The target was a thioredoxin family protein from Bacillaceae, possibly a single domain of it.

Target sequence: MTLQEWELSEFQENVEGKKTFAYYLYTPMCGTCQVASKMLEVAKELTPDFIIGKSDLNFVPLLANRYEVESVPCLIIFEDGYPIDKIYAFRSVPDLLEKLNREKL

Starting nanobody, numbered sequentially along the chain: QVQLVESGGGLVQAGGSLRLSCAASGITLSDYILAWYRQDPGKQRALVARIYPDGGTRYDDSVKGRFTISRDNAKNTVHLQMNSLKPEDTAVYYCNARNYFKSVDYWGQGTQVTVSS

Predicted starting complex, target first:
Amino acid sequence: MTLQEWELSEFQENVEGKKTFAYYLYTPMCGTCQVASKMLEVAKELTPDFIIGKSDLNFVPLLANRYEVESVPCLIIFEDGYPIDKIYAFRSVPDLLEKLNREKL
Amino acid sequence: QVQLVESGGGLVQAGGSLRLSCAASGITLSDYILAWYRQDPGKQRALVARIYPDGGTRYDDSVKGRFTISRDNAKNTVHLQMNSLKPEDTAVYYCNARNYFKSVDYWGQGTQVTVSS
């Protein structure tokens, strides 16, 4: 299943709602982002209740500064509205599933 | 030199209580996310409880209603009140202080909790 593209307001609603989610930041000209996106789509299929959204960083440039995003692909883990981890290395689907495990976060 | 020092662990009978404490030096905990983790032999650390700067909390399902995490920013401490202890709660417990914006993740040395039947 494909990841839902979020506008900035949708991202803000998940933070303000104190949701637990993963937020994937990419750009269209990023070759490694296509591989990362496919891995996240498989991970989402395996944990369908876990909220995962994505945005093209070109449309949410303020978030790069706010969350200190240094490169794409980037996955930020939010717990109860707080950022708790930032991931740049998309090694494997099993590795991603472990990082989405709330008990390890 | 940042240090987190746990205390309050020990041996207790099932049904009993312990209060874990974690004191910080070298940092001020008020804007940190604070947590207690546990580690079983041969396993990775697992979250037990977390408390956010705004006072919000999160608990592992196995401890809900029995454990309470709290913070005292004035004393620069975080605590875990452990009630109705079970043998399954036996583990090494670690204090954790994390701040995403400072890119830091500090850990204590751990304190052993042993619950006998």
């Amino acid at each position: 299943m494909t990841l839902q593209e979020w506008e900035l307001s949708e991202f803000q609603e998940n933070v303000e709602g104190k949701k637990t989610f993963a937020y994937y930041l990419y750009t269209p000209m990023c070759g490694t982002c296509q591989v990362a996106s496919k891995m996240l789509e498989v991970a989402k299929e395996l944990t369908p209740d876990f909220i995962i959204g994505k945005s093209d960083l070109n449309f949410v440039p303020l978030l790069a500064n706010r969350y200190e995003v240094e490169s794409v692909p980037c996955l930020i883990i939010f717990e109860d509205g707080y950022p708790i981890d930032k991931i740049y290395a998309f090694r494997s689907v099993p590795d991603l599933l472990e990082k989405l495990n709330r008990e390890k976060l | 030199q940042v240090q987190l020092v746990e205390s309050g662990g020990g041996l207790v009978q099932a049904g009993g209580s312990l209060r874990l404490s974690c004191a910080a030096s070298g940092i001020t905990l008020s804007d940190y996310i604070l947590a207690w983790y546990r580690q079983d032999p041969g396993k990775q650390r697992a979250l037990v409880a977390r408390i956010y700067p705004d006072g919000g909390t999160r608990y592992d399902d196995s401890v809900k209603g029995r454990f309470t995490i709290s913070r005292d920013n004035a004393k620069n401490t975080v605590h875990l009140q452990m009630n109705s202890l079970k043998p399954e709660d036996t583990a090494v417990y670690y204090c954790n202080a994390r701040n995403y914006f400072k890119s830091v993740d500090y850990w204590g040395q751990g304190t052993q909790v042993t619950v006998s039947s």

All structures and binding outcomes here came from computational prediction, and none was measured.

## Variant 1: Y52S

The CDR2 edit Y52S was expected to reduce affinity sharply. The binder's Y52 had hydrogen-bonded to the target's E79 and D80 while resting against both and against Y82. With serine, no reliable binding pose emerged. Serine keeps a hydroxyl, but probably lacked the reach and the broad ring needed to engage this patch. The starting design remained the incumbent, the best so far.

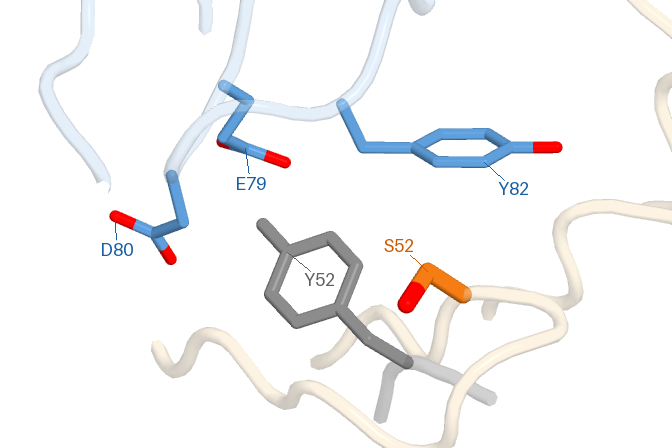
Y52S beside the target's E79, D80 and Y82, with the old side chain in gray, the new one in orange and target residues in blue. Each close-up shows one of several predicted models, with close polar atoms joined by dashes; the text goes by what most predictions agree on, which may be fewer bonds.

## Variant 2: R50I, P53Y and D54I

Together, the CDR2 edits R50I, P53Y and D54I were predicted to be highly damaging. The binder's R50 had formed a salt bridge with the target's E79, P53 had leaned on Y82, and D54 had paired with K18 and hydrogen-bonded to Y82. The variant could not be placed with confidence and was dropped. Losing charged partners was a plausible cause, though no single edit could be blamed.

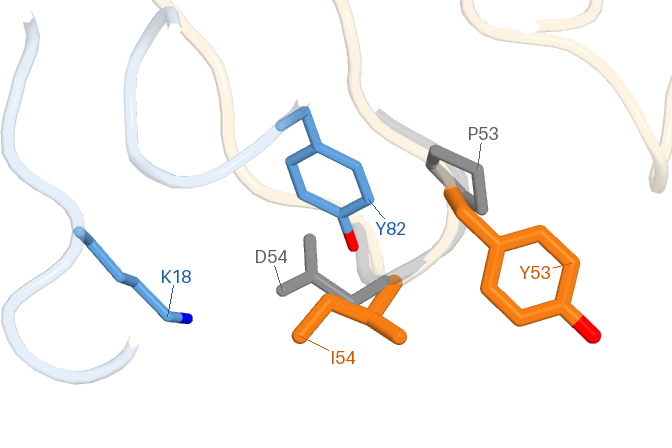
D54I and P53Y near the target's K18 and Y82, with the variant laid onto the earlier design's pose.

## Variant 3: R50D

For R50D alone, the predicted effect was strongly negative. Arginine had lain against the target's E79 and complemented its charge, whereas aspartate would bring a second carboxylate toward it. The model found no convincing pose, consistent with a lost attraction and perhaps added repulsion. The incumbent kept R50.

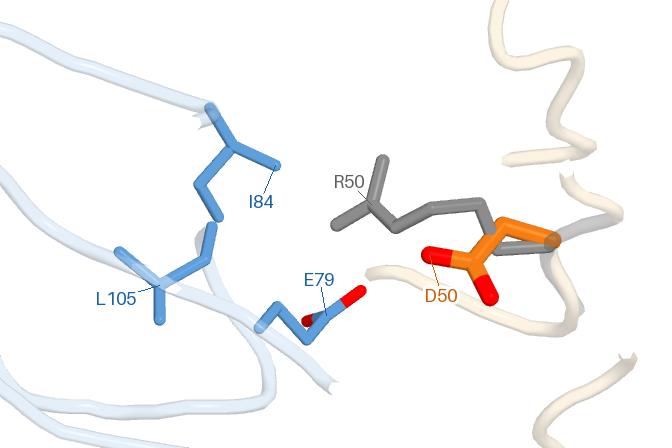
R50D overlaid on the earlier design's pose, with the target's E79, I84 and L105.

## Variant 4: I33F

In CDR1, I33F outperformed the incumbent in silico. Isoleucine had touched the target's Y82, and phenylalanine reached I84 as well, suggesting that the larger ring covered this hydrophobic patch more fully. Elsewhere, the binder's Q44 gained a hydrogen bond to the target's E98 and its R45 a backbone hydrogen bond with L105, while its P53 lost contact with Y82. This variant became the incumbent.

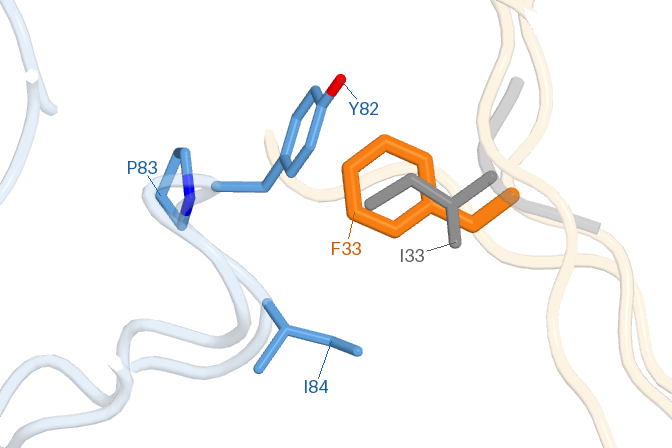
I33F with the target's Y82, P83 and I84.

## Variant 5: Y32V

The neighbouring edit, Y32V, was expected to enhance affinity. Neither tyrosine nor valine made a lasting contact with the target, so any effect was presumably indirect, perhaps through the shape of CDR1. The binder's F33 now reached the target's P83, Y37 hydrogen-bonded to the backbone of R102, and Y52 lay against E79. The binder's Q44 lost its bond to E98, however, and R58 lost its hydrogen bond to T20 and salt bridge with E79. These mixed shifts gave no clear explanation. V32 was carried forward with F33.

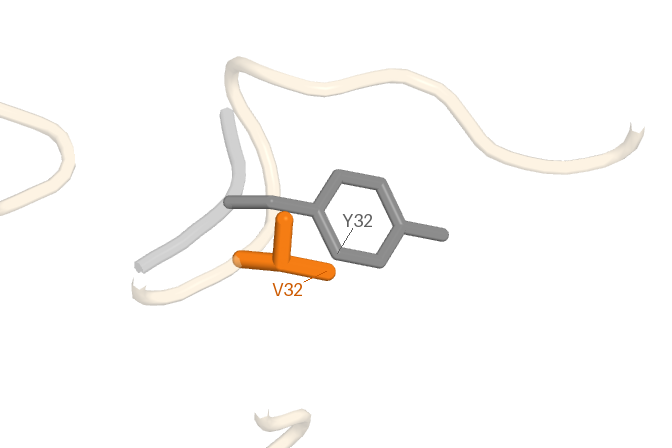
Y32V, with no target residue close enough to be drawn.

## Variant 6: R50V

Back in CDR2, R50V was predicted to be severely deleterious. In the incumbent, R50 lay against the target's E79 and I84 and formed a salt bridge with E79. Valine left the complex without a dependable pose and was rejected. Because valine is uncharged, repulsion could not account for both this result and R50D. Arginine's positive charge and length seemed valuable in themselves.

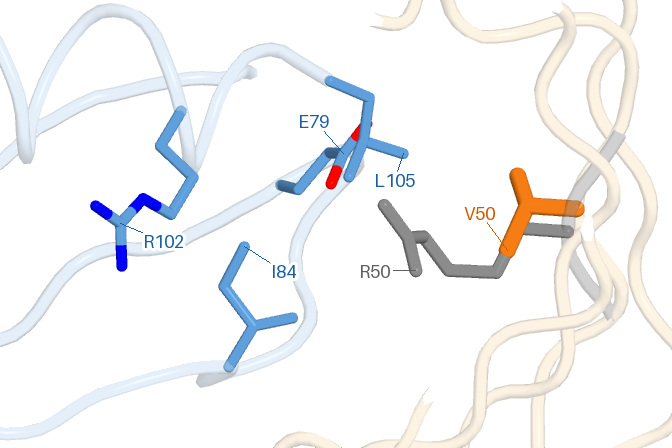
R50V among the target's E79, I84, R102 and L105.

## Variant 7: Y52R

Y52R underperformed the incumbent in silico by a wide margin. Tyrosine had hydrogen-bonded to the target's E79 and D80 and fitted against them and Y82. Although arginine can pair with such acidic residues, no trustworthy pose was obtained. The site apparently called for tyrosine's shape and hydroxyl placement, which a flexible cation did not reproduce. Y52 stayed.

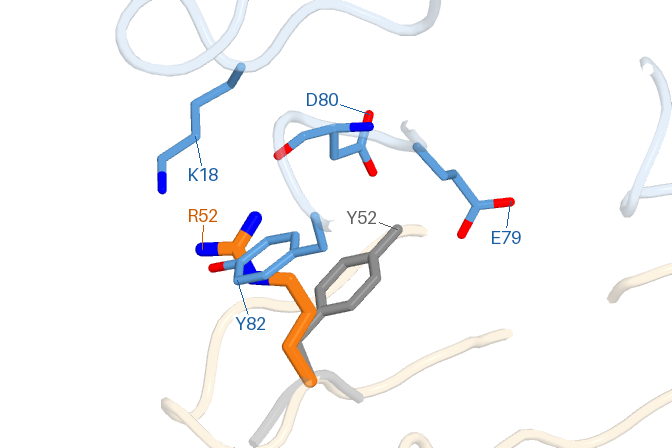
Y52R superimposed on the earlier design's pose, near the target's K18, E79, D80 and Y82.

## Variant 8: F101L

The CDR3 edit F101L was predicted to be neutral. Phenylalanine had rested on the target's E68 in the incumbent, and leucine did the same, so this contact did not seem to require an aromatic ring. The binder's R58 also regained its salt bridge with the target's E79, without an evident net benefit. The incumbent retained F101.

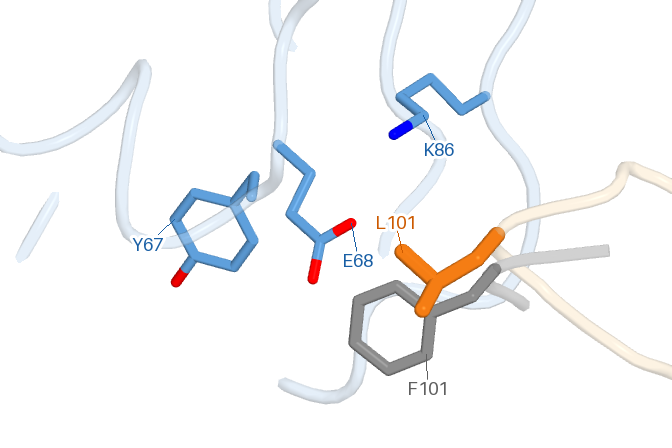
F101L near the target's Y67, E68 and K86.

## Variant 9: R98D

Reversing a CDR3 charge with R98D had a large negative predicted effect. The binder's R98 had formed a salt bridge with the target's D85, hydrogen-bonded to the backbone of I84, and lain against D85 and the like-charged R102. Aspartate traded all this for a salt bridge with R102. The binder's R50 also lost its close fit against E79 and I84, and Y100 slipped off I84. Arginine's grip on the target's strand was probably worth more than the new charge pair, and R98 was kept.

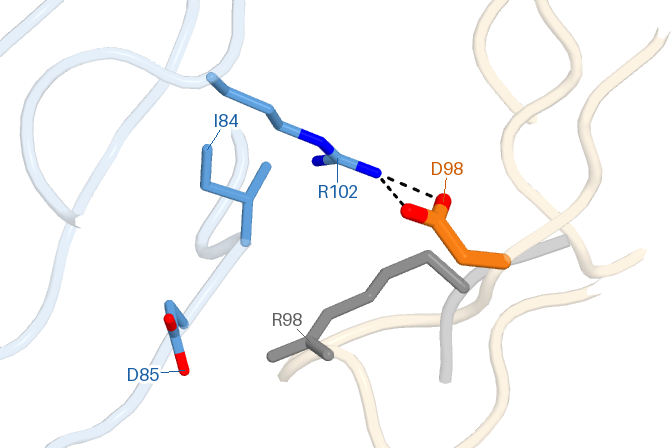
R98D with the target's I84, D85 and R102.

## Variant 10: Y100D

Y100D, also in CDR3, was predicted to be tolerated, with essentially no change. Tyrosine had hydrogen-bonded to the backbone of the target's Y67 and nestled among Y67, I76, P83, I84, D85 and K86. Aspartate held no stable contact at all. The contacts did not explain why that loss cost so little, a reminder that an extensive footprint need not mean a large contribution. The incumbent stood.

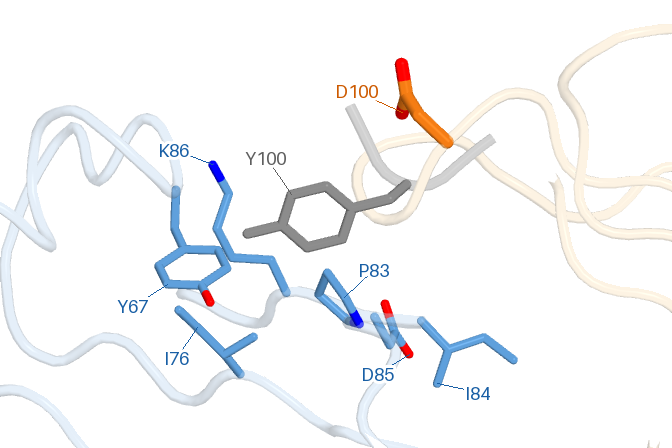
Y100D beside the target's Y67, I76, P83, I84, D85 and K86.

## Variant 11: Y100F

At the same position, Y100F was predicted to be advantageous. Phenylalanine gave up the hydrogen bond to the target's Y67 backbone but kept the ring's contacts with Y67, I76, P83, I84, D85 and K86. The binder's F101 also came to rest against Y67. Burying a hydroxyl costs its interactions with water, and that cost may have offset what tyrosine gained here, which would also fit the neutral Y100D result. F100 joined the incumbent.

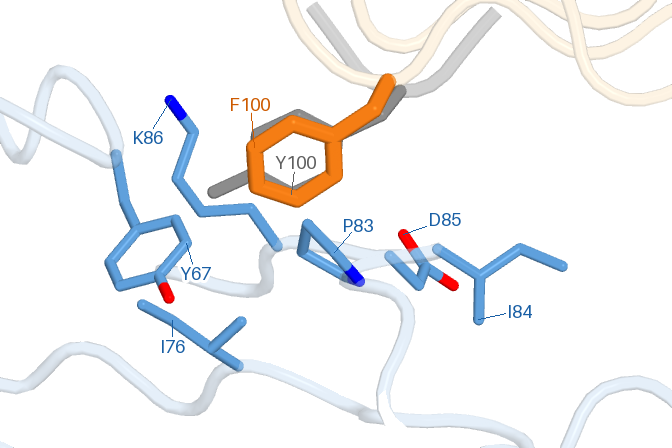
Y100F among the target's Y67, I76, P83, I84, D85 and K86.

## Variant 12: R58L

The CDR2 edit R58L was expected to reduce affinity greatly. Arginine had lain along the target's E79 and D80 and formed salt bridges with D80 and E103, while leucine merely touched E79. The binder's R50 and R98 picked up salt bridges with E103, and L47 reached L105. Meanwhile, its Y37 lost hold of the target's R102 and L105, and Q44 left K104. The rearrangement apparently could not replace a cation amid these acidic residues, so R58 remained.

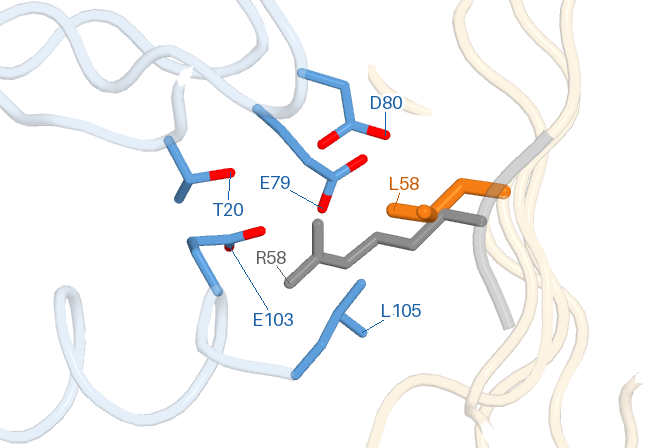
R58L near the target's T20, E79, D80, E103 and L105.

## Variant 13: L34V

For L34V in CDR1, the predicted effect was negligible. Neither side chain engaged the target consistently. This position usually points into the nanobody's core, where a somewhat smaller hydrophobic residue was evidently accommodated. The incumbent was unchanged.

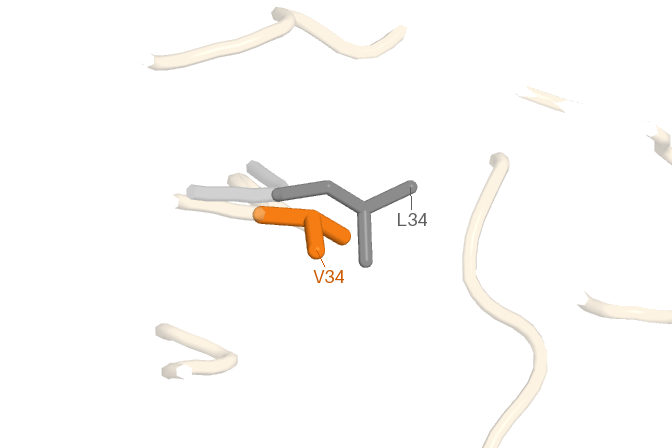
L34V, with no target residue near enough to show.

## Variant 14: D31T, L34V and S103N

Combining D31T and L34V in CDR1 with S103N in CDR3 was predicted to be beneficial. Binder positions 31 and 34 had no persistent target contact before or after. S103 had only grazed the target's K86, whereas the longer asparagine hydrogen-bonded to its backbone, and the binder's R98 settled against D85. The new bond offered a plausible explanation, and L34V alone had been neutral, but neither D31T nor S103N was tested separately. All three edits entered the incumbent.

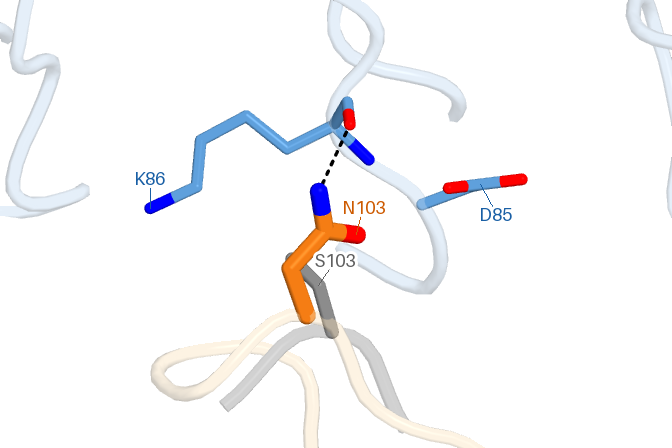
S103N beside the target's D85 and K86.

## Variant 15: Y52N

Y52N was predicted to be very damaging. The incumbent's tyrosine hydrogen-bonded to the target's E79 and D80 and pressed against D80 and Y82. Asparagine can also donate hydrogen bonds, yet it yielded no credible pose and was discarded. Taken with serine and arginine, this suggested that polarity was insufficient without the ring to position it and meet Y82.

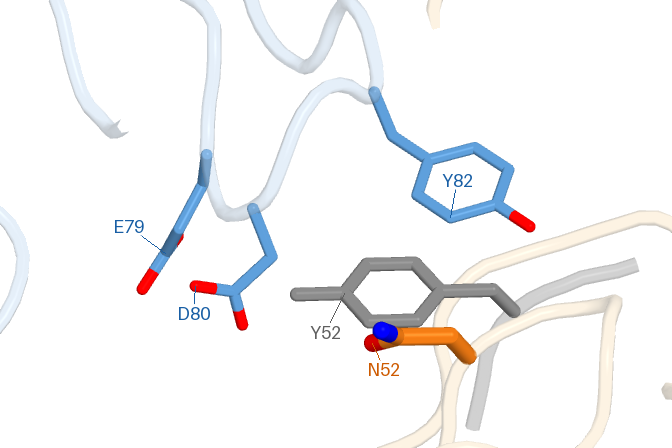
Y52N with the target's E79, D80 and Y82.

## Variant 16: T57N, F100L and N103G

With T57N in CDR2 and F100L and N103G in CDR3, the variant fell far below the incumbent in silico. Binder position 57 only brushed the target's D80 either way. Leucine at 100 kept contact with the target's P83, I84 and D85 but lost Y67, I76 and K86. Glycine at 103 gave up the hydrogen bond to the K86 backbone and may have loosened the loop. The CDR3 losses were the likelier cause, but the edits could not be disentangled, and none was kept.

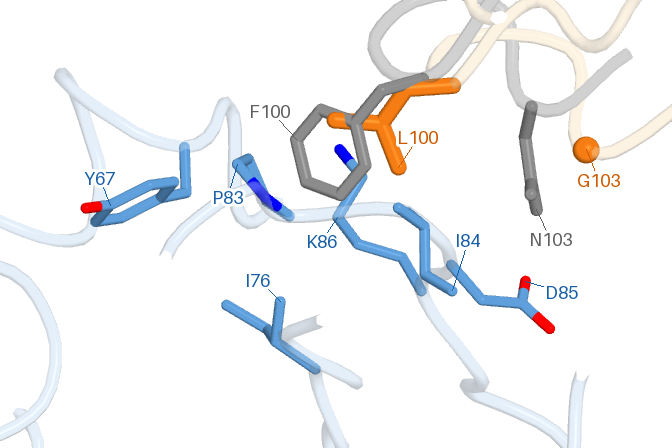
F100L and N103G near the target's Y67, I76, P83, I84, D85 and K86.

## Variant 17: F100W

Enlarging the CDR3 ring with F100W was predicted to be deleterious. Tryptophan still touched the target's Y67, P83, I84 and K86, but no longer I76 or D85. The binder's R98 lost its close fit to D85, and F101 left Y67. In exchange, its R58 hydrogen-bonded to the target's T20, and R50 moved away from the like-charged R102. The bulkier ring probably seated poorly and disturbed its neighbours, which could explain why it did harm where aspartate had not. F100 stayed.

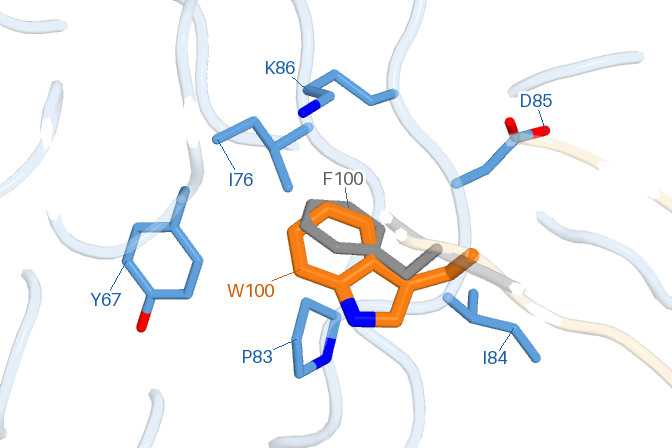
F100W among the target's Y67, I76, P83, I84, D85 and K86.

## The final design

Variant 14 was the best overall, carrying D31T, Y32V, I33F, L34V, Y100F and S103N. It far outperformed the starting design in silico, and its interface was modelled with confidence.

Final sequence: QVQLVESGGGLVQAGGSLRLSCAASGITLSTVFVAWYRQDPGKQRALVARIYPDGGTRYDDSVKGRFTISRDNAKNTVHLQMNSLKPEDTAVYYCNARNFFKNVDYWGQGTQVTVSS

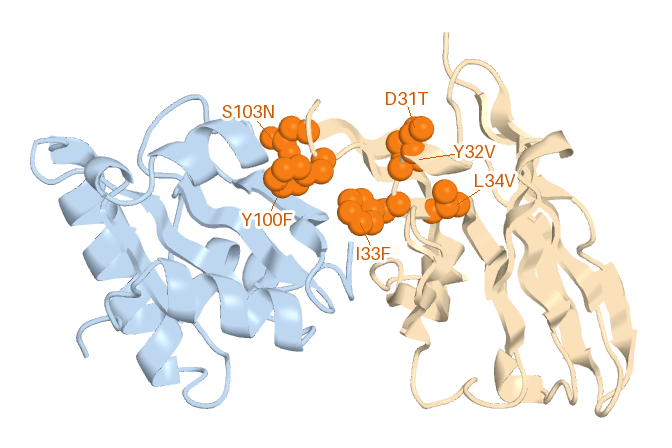
The whole final complex, with the target in pale blue, the binder in pale orange and side chains that differ from the start as orange spheres.

## What the target wanted

The predictions favored long, positively charged side chains facing the target's acidic residues: binder R50 against E79, R58 against E79, D80 and E103, and R98 against D85. They also favored tyrosine at binder position 52, hydrogen-bonding to the target's E79 and D80 while contacting Y82.

On the less polar surfaces, phenylalanine was preferred at binder position 33, covering the target's Y82, P83 and I84, and at 100, between Y67, I76 and the stretch from P83 to K86. Position 101 accepted phenylalanine or leucine. Valine at 32 was favored without touching the target, and asparagine at 103, bonded to the target's K86 backbone, was supported only in combination. The framework's Y37, Q44 through L47, and W107 held the target's tail from R102 to L105, but were never edited.

The predictions argued against aliphatic or acidic replacements for the arginines, against serine, asparagine or arginine at 52, and against tryptophan at 100. Overall, they favored preserving the charged anchors and Y52 while fitting rings of the right size to the hydrophobic surface beside them.